What a nanobody needs to hold the M1 edge of a bacterial thioesterase

Which surface does the binder cover? The target is 1,4-dihydroxy-2-naphthoyl-CoA hydrolase from Actinomycetota, an enzyme of menaquinone (vitamin K2) biosynthesis. The binder is a nanobody, and it sits over the target's first residues, M1 to R3, together with a strand running from E15 to A20 and a largely nonpolar helical patch that includes T51, V55, A58 and L59. The loop residues G62 and P63 lie at one side, and R128 near another. It is a mostly greasy surface, with charges at R3, E10, E15 and E18.

The target sequence is: MLRTAGTLVERMGIELVEAAPERLVATMPVAGNTQPYGLLHGGASVVLAETLGSVGAALHAGPDRVAVGVDVNATHHRAVREGTVTGTAEPLHLGRTTASYQVVVTDEAGRRVCTARITSQLRDAPPR

How does the starting nanobody meet it? CDR3 does much of the work: F100 and F103 press into the nonpolar patch, L107 lies along the strand, and R104 pairs with the target's E10. In CDR1, F31 covers A58, L59 and G62, while E33 hydrogen-bonds to the backbone of L2. In CDR2, V50 rests against M1 and L2. Residues are numbered sequentially along each chain, not by an antibody scheme. Everything here about structure and binding is computed; none of it has been observed in an experiment.

The starting binder, and first baseline, is: QVKLEESGGGLVQAGRSLRLSCAASEHDSYFFESGWFRQAPGKERESVAVIDSNGGKTSYADSVKGRFTISRDNAKKTLYLQMNSLKPEDTAVYYCAASFPFFRNPLSWGQGTQVTVSS

Modelled complex:
């Protein structure tokens, strides 16, 4: 609603569907996020996963801390040519100083497209 | 998942006031940007007012500026819309919505509450 133009989330058409520390879901169109042969770019799946991991870590950290991404790992299993992919994030670890999420990206048939692990470090927010 | 429920709608004479409320179900609702939207018969849903997570920044549709005030009470997990100087053209179903900051789409919508303003 009150959003900043030019972000990757906006440019890539990422839409948040569910957001809680224990489960996050977002969608992303294949169109506009393809590699030269017309398939969903593997890096686009990574951006979707990083976004979900960051939102989850922020919700866990609370309003007075920030989450900073420190590690991304991803494995690509299947190509997708069209339609919409869905990222689903569930926590691996929600600690005081770190949060880690597994994100699974699926196609419209529910087939696994990408599996990712996102680790964030939690830090106090800077003074304003 | 944030669940939202509107209340306070009804039939009211032009020039009068109504206050809409929207109750949120989740403790972490303080993270979300929130807003009121409305849809009149045969028209597309339109944004009426938006407020950030801590209440410091607001935005209004031109058609309601100076008449409507959005506010929130994070301790009560409640969003409000004070609607003053109501006009027949304000007649619509009013929906509350919540989004995670910096996302274009609302994450959650209420079921809607009808506001009808008679001449």
């Amino acid at each position: 609603m009150l959003r900043t133009a030019g972000t990757l989330v906006e440019r890539m058409g990422i839409e948040l569907v569910e957001a809680a520390p224990e489960r996050l879901v977002a969608t992303m169109p294949v169109a506009g996020n393809t590699q030269p042969y017309g398939l969903l770019h593997g890096g686009a799946s990574v951006v979707l996963a990083e976004t979900l991991g960051s939102v989850g870590a922020a919700l866990h950290a609370g309003p007075d801390r920030v989450a900073v991404g420190v590690d991304v790992n991803a494995t690509h299993h299947r190509a997708v040519r069209e339609g919409t992919v869905t990222g689903t994030a569930e926590p691996l670890h929600l600690g005081r100083t770190t949060a880690s999420y597994q994100v699974v990206v699926t196609d419209e048939a529910g087939r696994r497209v990408c599996t990712a692990r996102i680790t964030s470090q939690l830090r106090d927010a800077p003074p304003r | 998942q944030v669940k939202l429920e509107e209340s306070g709608g009804g039939l009211v004479q032009a020039g009068r006031s109504l206050r809409l409320s929207c109750a949120a179900s989740e403790h972490d609702s303080y993270f979300f940007e929130s807003g009121w939207f409305r849809q009149a018969p045969g028209k597309e849903r339109e944004s009426v007012a938006v407020i950030d997570s801590n209440g410091g920044k607001t935005s209004y549709a031109d058609s309601v500026k100076g008449r409507f005030t959005i506010s929130r009470d994070n301790a009560k997990k409640t969003l409000y819309l004070q609607m003053n100087s109501l006009k027949p053209e304000d007649t619509a179903v009013y929906y509350c919505a919540a989004s995670f900051p910096f996302f274009r789409n609302p994450l959650s919508w209420g079921q809607g509450t009808q506001v009808t303003v008679s001449s």

G35 of the binder sits at the end of CDR1, only just reaching the target's M1. Does the G35I candidate show enhanced predicted affinity over the baseline?

No, diminished: it is predicted to bind less well, and the baseline stays. The model gives no reliable placement for I35, so there are no new contacts to read. One plausible reason is size, since a branched side chain now has to fit where there was none.

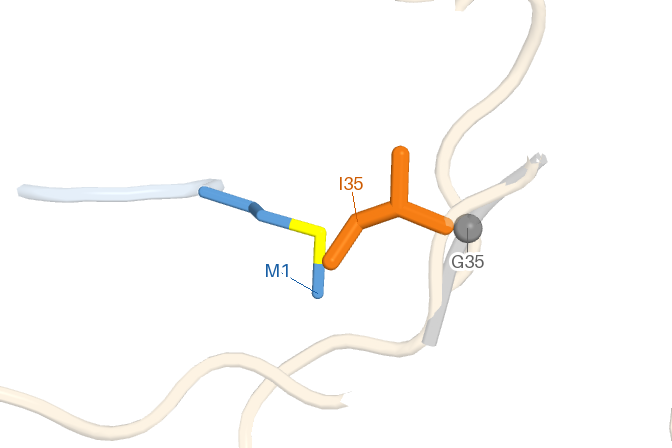
Close-up of G35I laid onto the baseline's pose, with the old side chain in gray, the new one in orange and the target's M1 in blue. Dashes in these pictures mark polar contacts in a single prediction; the text follows the consensus of the predictions, so the two can differ.

F32, also in CDR1, has no lasting contact with the target in the baseline. Does swapping it for a smaller nonpolar residue, F32V, damage predicted binding?

It does; predicted binding suffers badly, and the baseline is kept. Again the variant has no trustworthy pose. Because F32 makes no steady contact to lose, the contacts don't explain the size of the drop. The loss of an aromatic ring may matter to the loop itself, but that is only an inference.

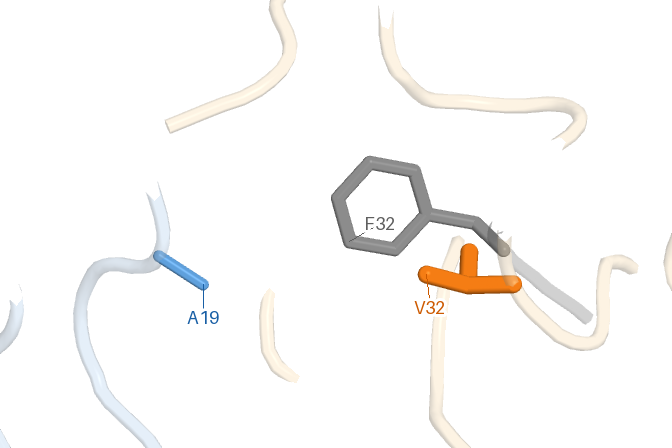
Close-up of F32V laid onto the baseline's pose, with the target's A19 drawn.

Next to G35 is S34, another small CDR1 residue that merely grazes the target's M1. What is the verdict on S34A?

Detrimental, by prediction, so the baseline is unchanged. The placement of A34 is too uncertain to interpret. The swap removes a hydroxyl group and little else, which suggests that the polar group is useful here, though not how.

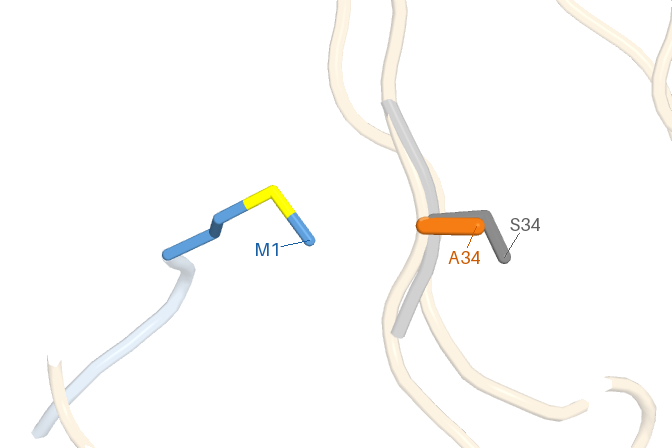
Close-up of S34A laid onto the baseline's pose, with the target's M1 drawn.

R104, in CDR3, has mixed company: it forms a salt bridge with the target's E10 but also lies against R3, which carries the same charge. Is the R104A candidate predicted to be the better binder?

No, predicted worse, and the baseline stands. No dependable pose emerges for A104. Alanine removes the clash of like charges, but it also gives up the salt bridge and most of the side chain's reach, and that loss probably outweighs the relief.

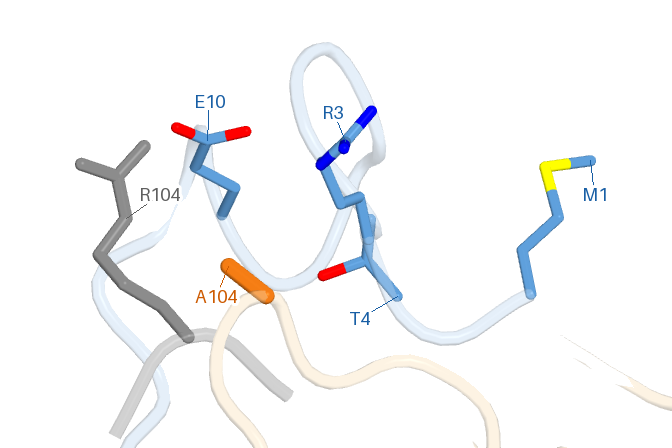
Close-up of R104A, with the target's M1, R3, T4 and E10 drawn.

The next candidate joins two swaps, F31M+S99G. F31 in CDR1 packs against the target's A58, L59 and G62; S99 in CDR3 packs against M1. Should the pair be classed as affinity-enhancing, affinity-reducing or neutral?

Affinity-enhancing, by prediction, and it becomes the new baseline. M31 now packs on L59 alone, and G99 makes only slight contact with M1. With fewer contacts than before, the interface doesn't explain the gain. Methionine does keep position 31 nonpolar, which suits the greasy patch, but neither swap can be credited separately.

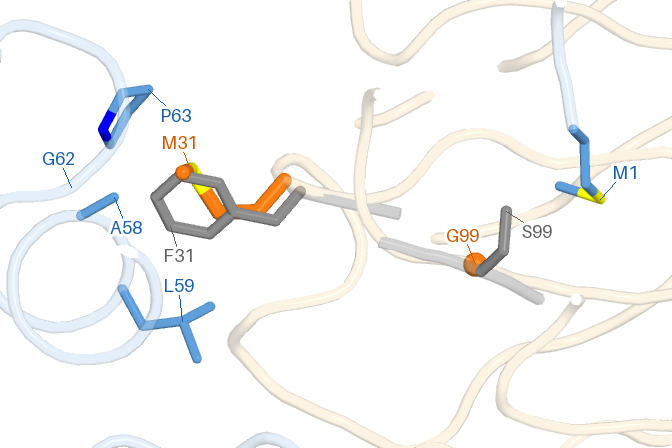
Close-up of F31M+S99G, with the target's M1, A58, L59, G62 and P63 drawn.

Now consider E33F+R104K. In the baseline, E33 of CDR1 hydrogen-bonds to the backbone of the target's M1 and L2 and packs on L2, while R104 holds its salt bridge with E10. Does this candidate show enhanced predicted affinity?

No, diminished, and the baseline is retained. F33 still packs on L2 but has no hydrogen bonds, and K104 has only a passing contact with T4. The whole pose shifts, costing F37 its packing on M1, F103 its backbone pairing with M1, and L107 its contact with V17. Phenylalanine cannot replace a carboxylate's hydrogen bonds, which may be part of the trouble; the share due to each swap is unknown.

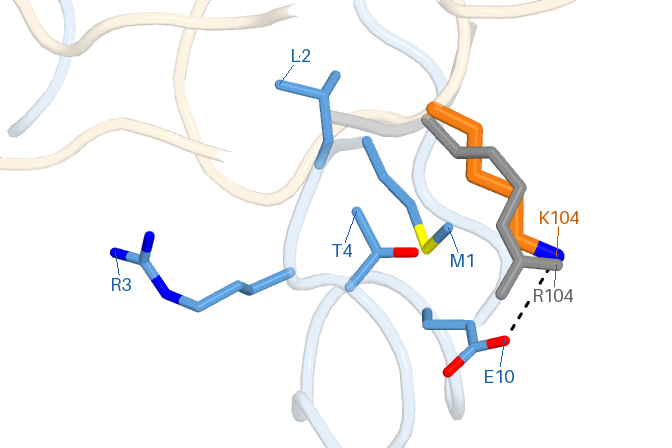
Close-up of R104K, with the target's M1, L2, R3, T4 and E10 drawn.

Y30 in CDR1 packs against the target's P63. Does Y30E, which trades an aromatic ring for a negative charge, damage predicted binding?

It doesn't; predicted binding improves, and Y30E joins the baseline. E30 still packs on P63, so the contact survives the change. No new charged partner appears, and the contacts leave the improvement unexplained.

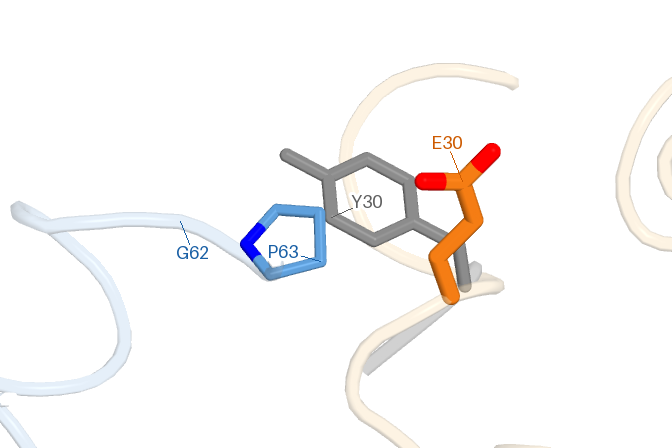
Close-up of Y30E, with the target's G62 and P63 drawn.

N105, in CDR3, hydrogen-bonds to the backbone of the target's L16. What is the verdict on N105R?

Neutral: predicted binding is about the same, so the baseline is not replaced. R105 drops that hydrogen bond and forms a salt bridge with E15 instead. A positive side chain suits an acidic neighbor, and the new interaction probably just pays for the old one.

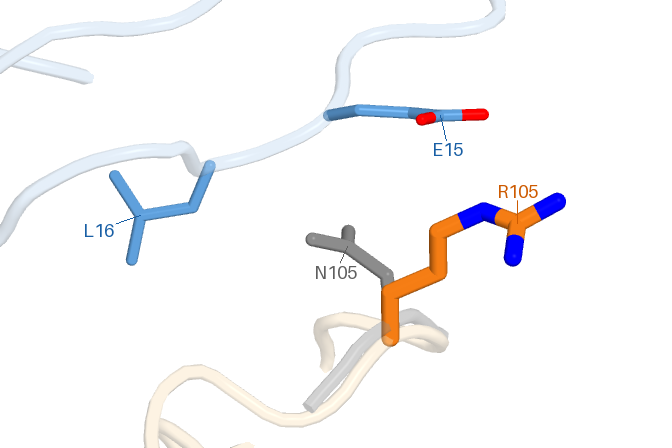
Close-up of N105R, with the target's E15 and L16 drawn.

The neighboring CDR3 residue, P106, packs on the target's M1. Is the P106Q candidate predicted to be the better binder?

No, predicted far worse, and the baseline remains. Q106 has no pose that can be relied on. Glutamine puts a polar group where a nonpolar one met methionine, and it lacks proline's rigidity; either could contribute.

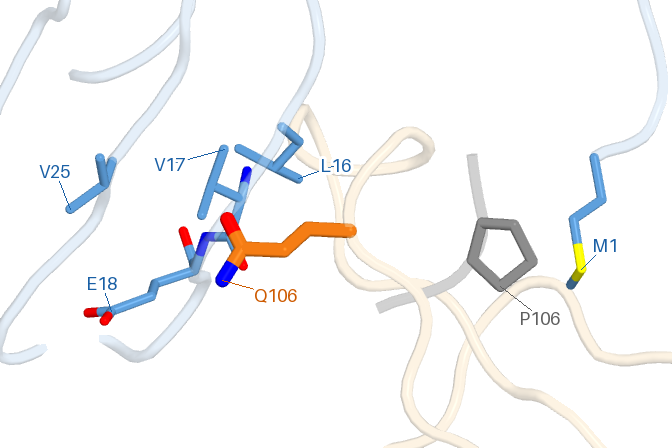
Close-up of P106Q laid onto the baseline's pose, with the target's M1, L16, V17, E18 and V25 drawn.

Three swaps come together in D28F+S53N+F102G. D28 in CDR1 and S53 in CDR2 have no steady contact with the target, and F102 in CDR3 only brushes T4 and V9. Is the set affinity-enhancing, affinity-reducing or neutral?

Affinity-enhancing, by prediction, and all three are carried forward in a new baseline. Yet F28 and N53 still find no steady partner, G102 lightly touches L2, T4 and V9, and N105 loses its hydrogen bond to the backbone of L16. The contacts don't account for the gain, nor do they show which swap brings it.

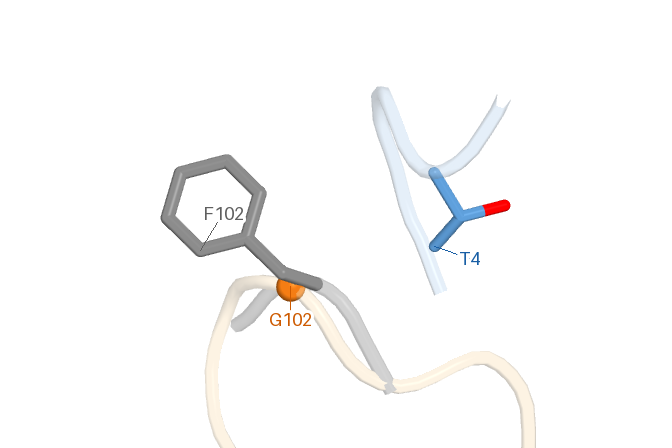
Close-up of F102G, with the target's T4 drawn.

M31Y+F103Y puts a tyrosine at two greasy contact points. M31 packs on the target's A58, L59, G62 and P63. F103, in CDR3, packs on V9, L16, T51 and V55, and its backbone pairs with that of M1. Does this candidate show enhanced predicted affinity?

No, strongly diminished, and the baseline holds. Y31 loses L59, while Y103 keeps the backbone pairing but loses T51 and V55; a new contact between L107 and A19 doesn't make up for it. Adding polar hydroxyls beside nonpolar residues is a likely cost, though the two swaps are not separated.

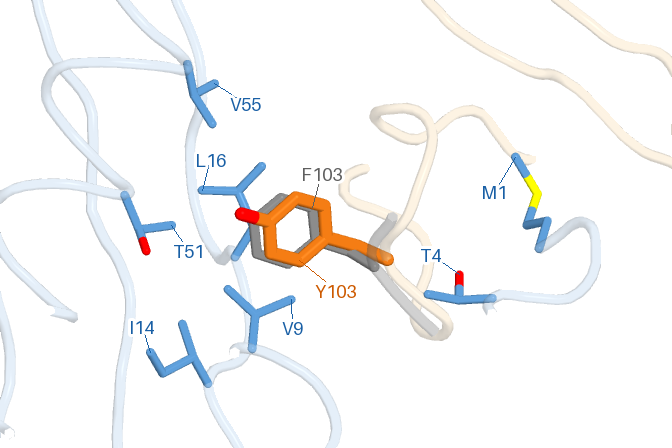
Close-up of F103Y, with the target's M1, T4, V9, I14, L16, T51 and V55 drawn.

F100, another CDR3 aromatic, packs on the target's L16, V55 and L59. Does F100R damage predicted binding?

It does; predicted binding suffers, and the baseline stays. R100 keeps L16 and L59 but loses V55, and F32 lets go of L59. E33 gains packing on M1 and N105 regains its hydrogen bond to the backbone of L16, without rescuing the result. A charged side chain is probably a poor match for this nonpolar patch.

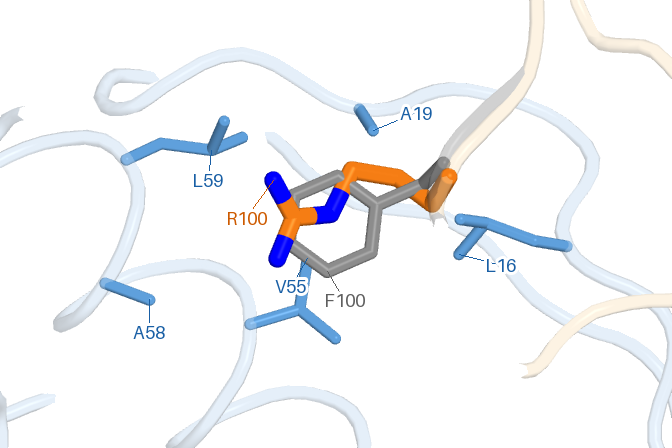
Close-up of F100R, with the target's L16, A19, V55, A58 and L59 drawn.

What is the verdict on E33Y+N54M+R104L? Here E33 hydrogen-bonds to the backbone of M1 and L2 and packs on L2, N54 in CDR2 just reaches the target's R128, and R104 forms its salt bridge with E10.

Strongly detrimental, by prediction, so none of the three is kept. M54 does pack on R128 and L104 on L2 and T4, but Y33 retains only its packing on L2. Elsewhere F32 loses L59, F37 loses M1 and V50 loses L2. Greasy contacts seem not to repay the lost hydrogen bonds and salt bridge, although the blame can't be divided.

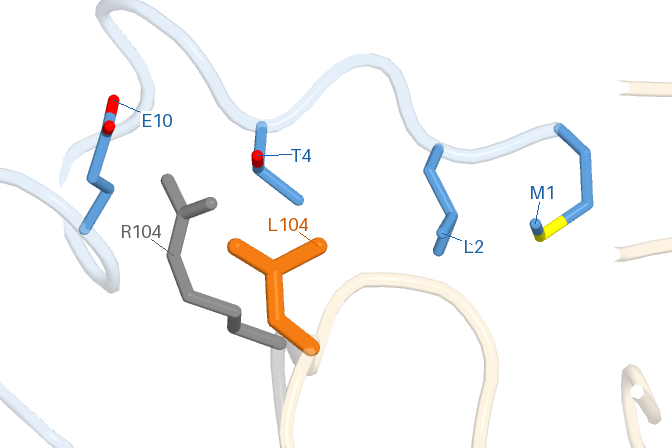
Close-up of R104L, with the target's M1, L2, T4 and E10 drawn.

L107, late in CDR3, packs along the target's strand at L16, V17 and E18. Is the L107K candidate predicted to be the better binder?

No, predicted far worse, and the baseline is untouched. K107 has only a faint contact with A19, and E30 loses its packing on P63. A charged residue is likely a poor substitute for leucine beside L16 and V17.

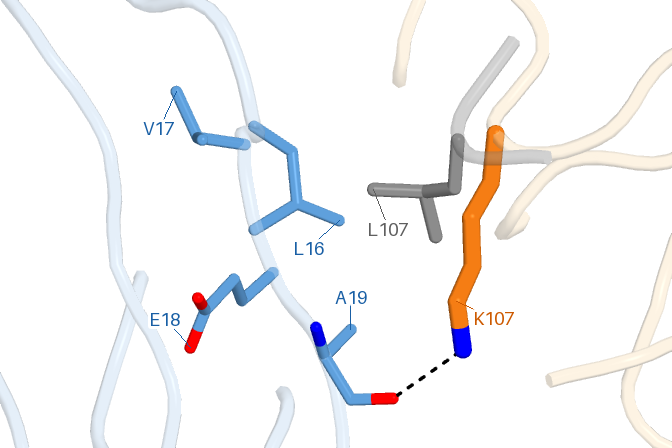
Close-up of L107K, with the target's L16, V17, E18 and A19 drawn.

F32I+V50F+D52E changes CDR1 and CDR2 together. F32 now packs on the target's L59, V50 packs on M1 and L2, and D52 barely reaches L2. Affinity-enhancing, affinity-reducing or neutral?

Strongly affinity-reducing, by prediction, and the baseline stays. F50 keeps M1 and L2, but I32 and E52 have no steady contact. E33 loses its hydrogen bonds to the backbone of M1 and L2, and M31 loses P63. Q1 gains a hydrogen bond to the backbone of V17 and L107 gains A19, to no overall benefit. The extra bulk at position 50 may disturb its surroundings, but the swaps can't be told apart.

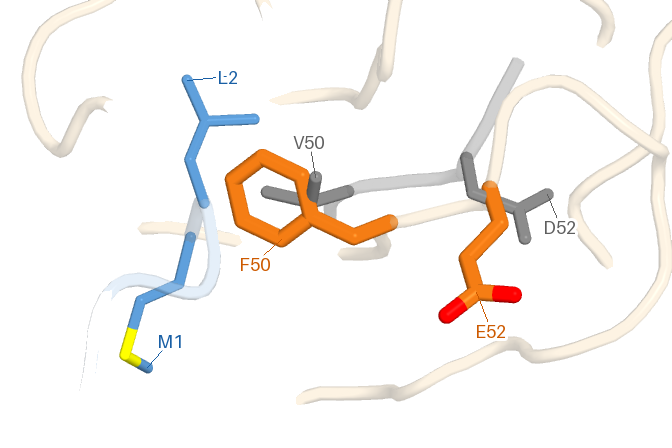
Close-up of V50F+D52E, with the target's M1 and L2 drawn.

Back at F100, with its packing on L16, V55 and L59, does the F100N candidate show enhanced predicted affinity?

No, diminished, and the baseline is kept. N100 touches only L16. Asparagine is smaller and polar, so it probably fills this nonpolar site poorly.

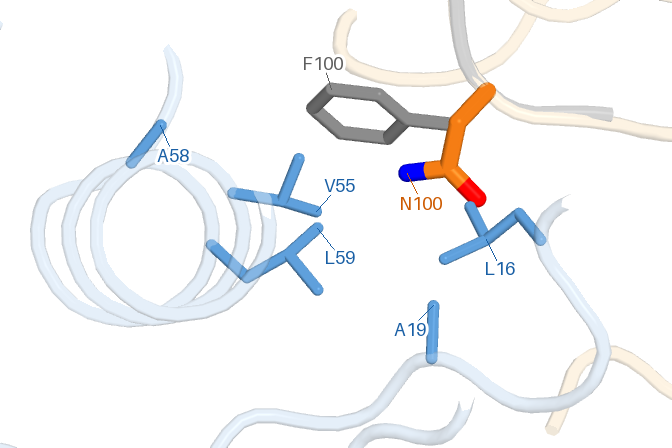
Close-up of F100N, with the target's L16, A19, V55, A58 and L59 drawn.

R104 still has its salt bridge with the target's E10. Does R104Q, which removes the charge but keeps a fairly long polar side chain, damage predicted binding?

It doesn't; predicted binding improves, and R104Q enters the baseline. Q104 gives up the salt bridge and packs on R3. A neutral polar side chain can lie beside that arginine without repelling it, which may be worth more than the bond to E10.

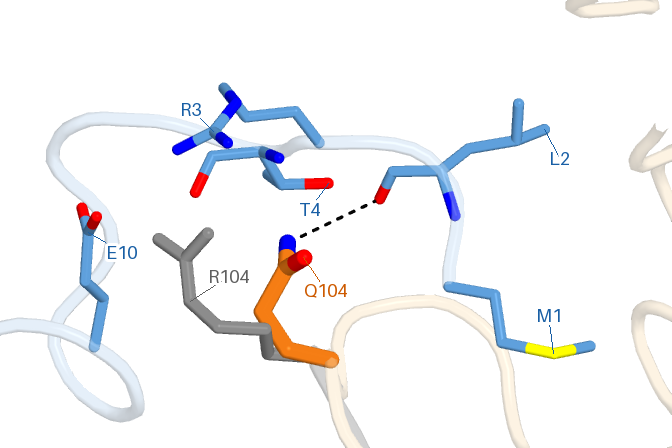
Close-up of R104Q, with the target's M1, L2, R3, T4 and E10 drawn.

Which design is the best overall? It is this last one, carrying D28F, Y30E, F31M, S53N, S99G, F102G and R104Q, and it is predicted to bind far better than the start.

The final binder is: QVKLEESGGGLVQAGRSLRLSCAASEHFSEMFESGWFRQAPGKERESVAVIDNNGGKTSYADSVKGRFTISRDNAKKTLYLQMNSLKPEDTAVYYCAAGFPGFQNPLSWGQGTQVTVSS

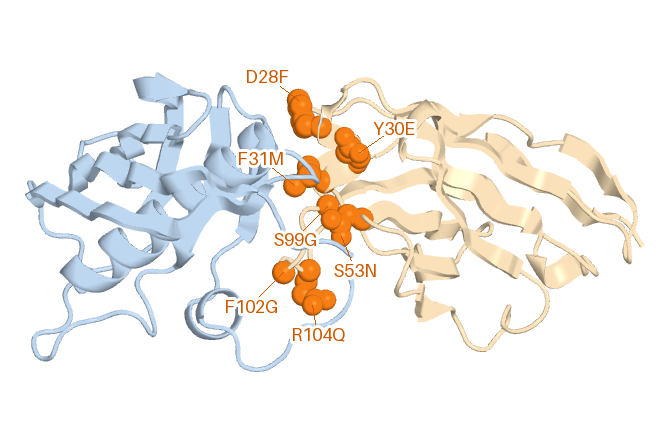
The whole final complex, with the target in pale blue, the binder in pale orange and the side chains that differ from the start as orange spheres.

What, then, does this target want from a binder? The predictions favor nonpolar side chains over its greasy patch. F100 should stay aromatic as far as tested, since both arginine and asparagine do worse. L107 should stay nonpolar, as lysine does much worse. F103 and M31 look well suited, though tyrosine was tried at both only together. P106 is best left alone on M1, and so is F32: valine there is much worse, and isoleucine fails in a combined candidate.

Around M1 and L2, the predictions favor a hydrogen-bonding acid at position 33. Phenylalanine and tyrosine both lose those bonds, though always alongside other swaps. V50 packs well there, with the case against phenylalanine equally entangled. The small residues S34 and G35 are also best kept.

Near R3 and E10, glutamine is the favored residue at position 104. Alanine alone does worse, and lysine and leucine appear only in poorer combinations. Position 105 is more forgiving, accepting asparagine or arginine near E15 and L16. Glutamate at position 30 is favored beside P63, for reasons the contacts don't show. The main things to avoid are charge or lost bulk in the greasy patch, and trading E33's hydrogen bonds for more packing.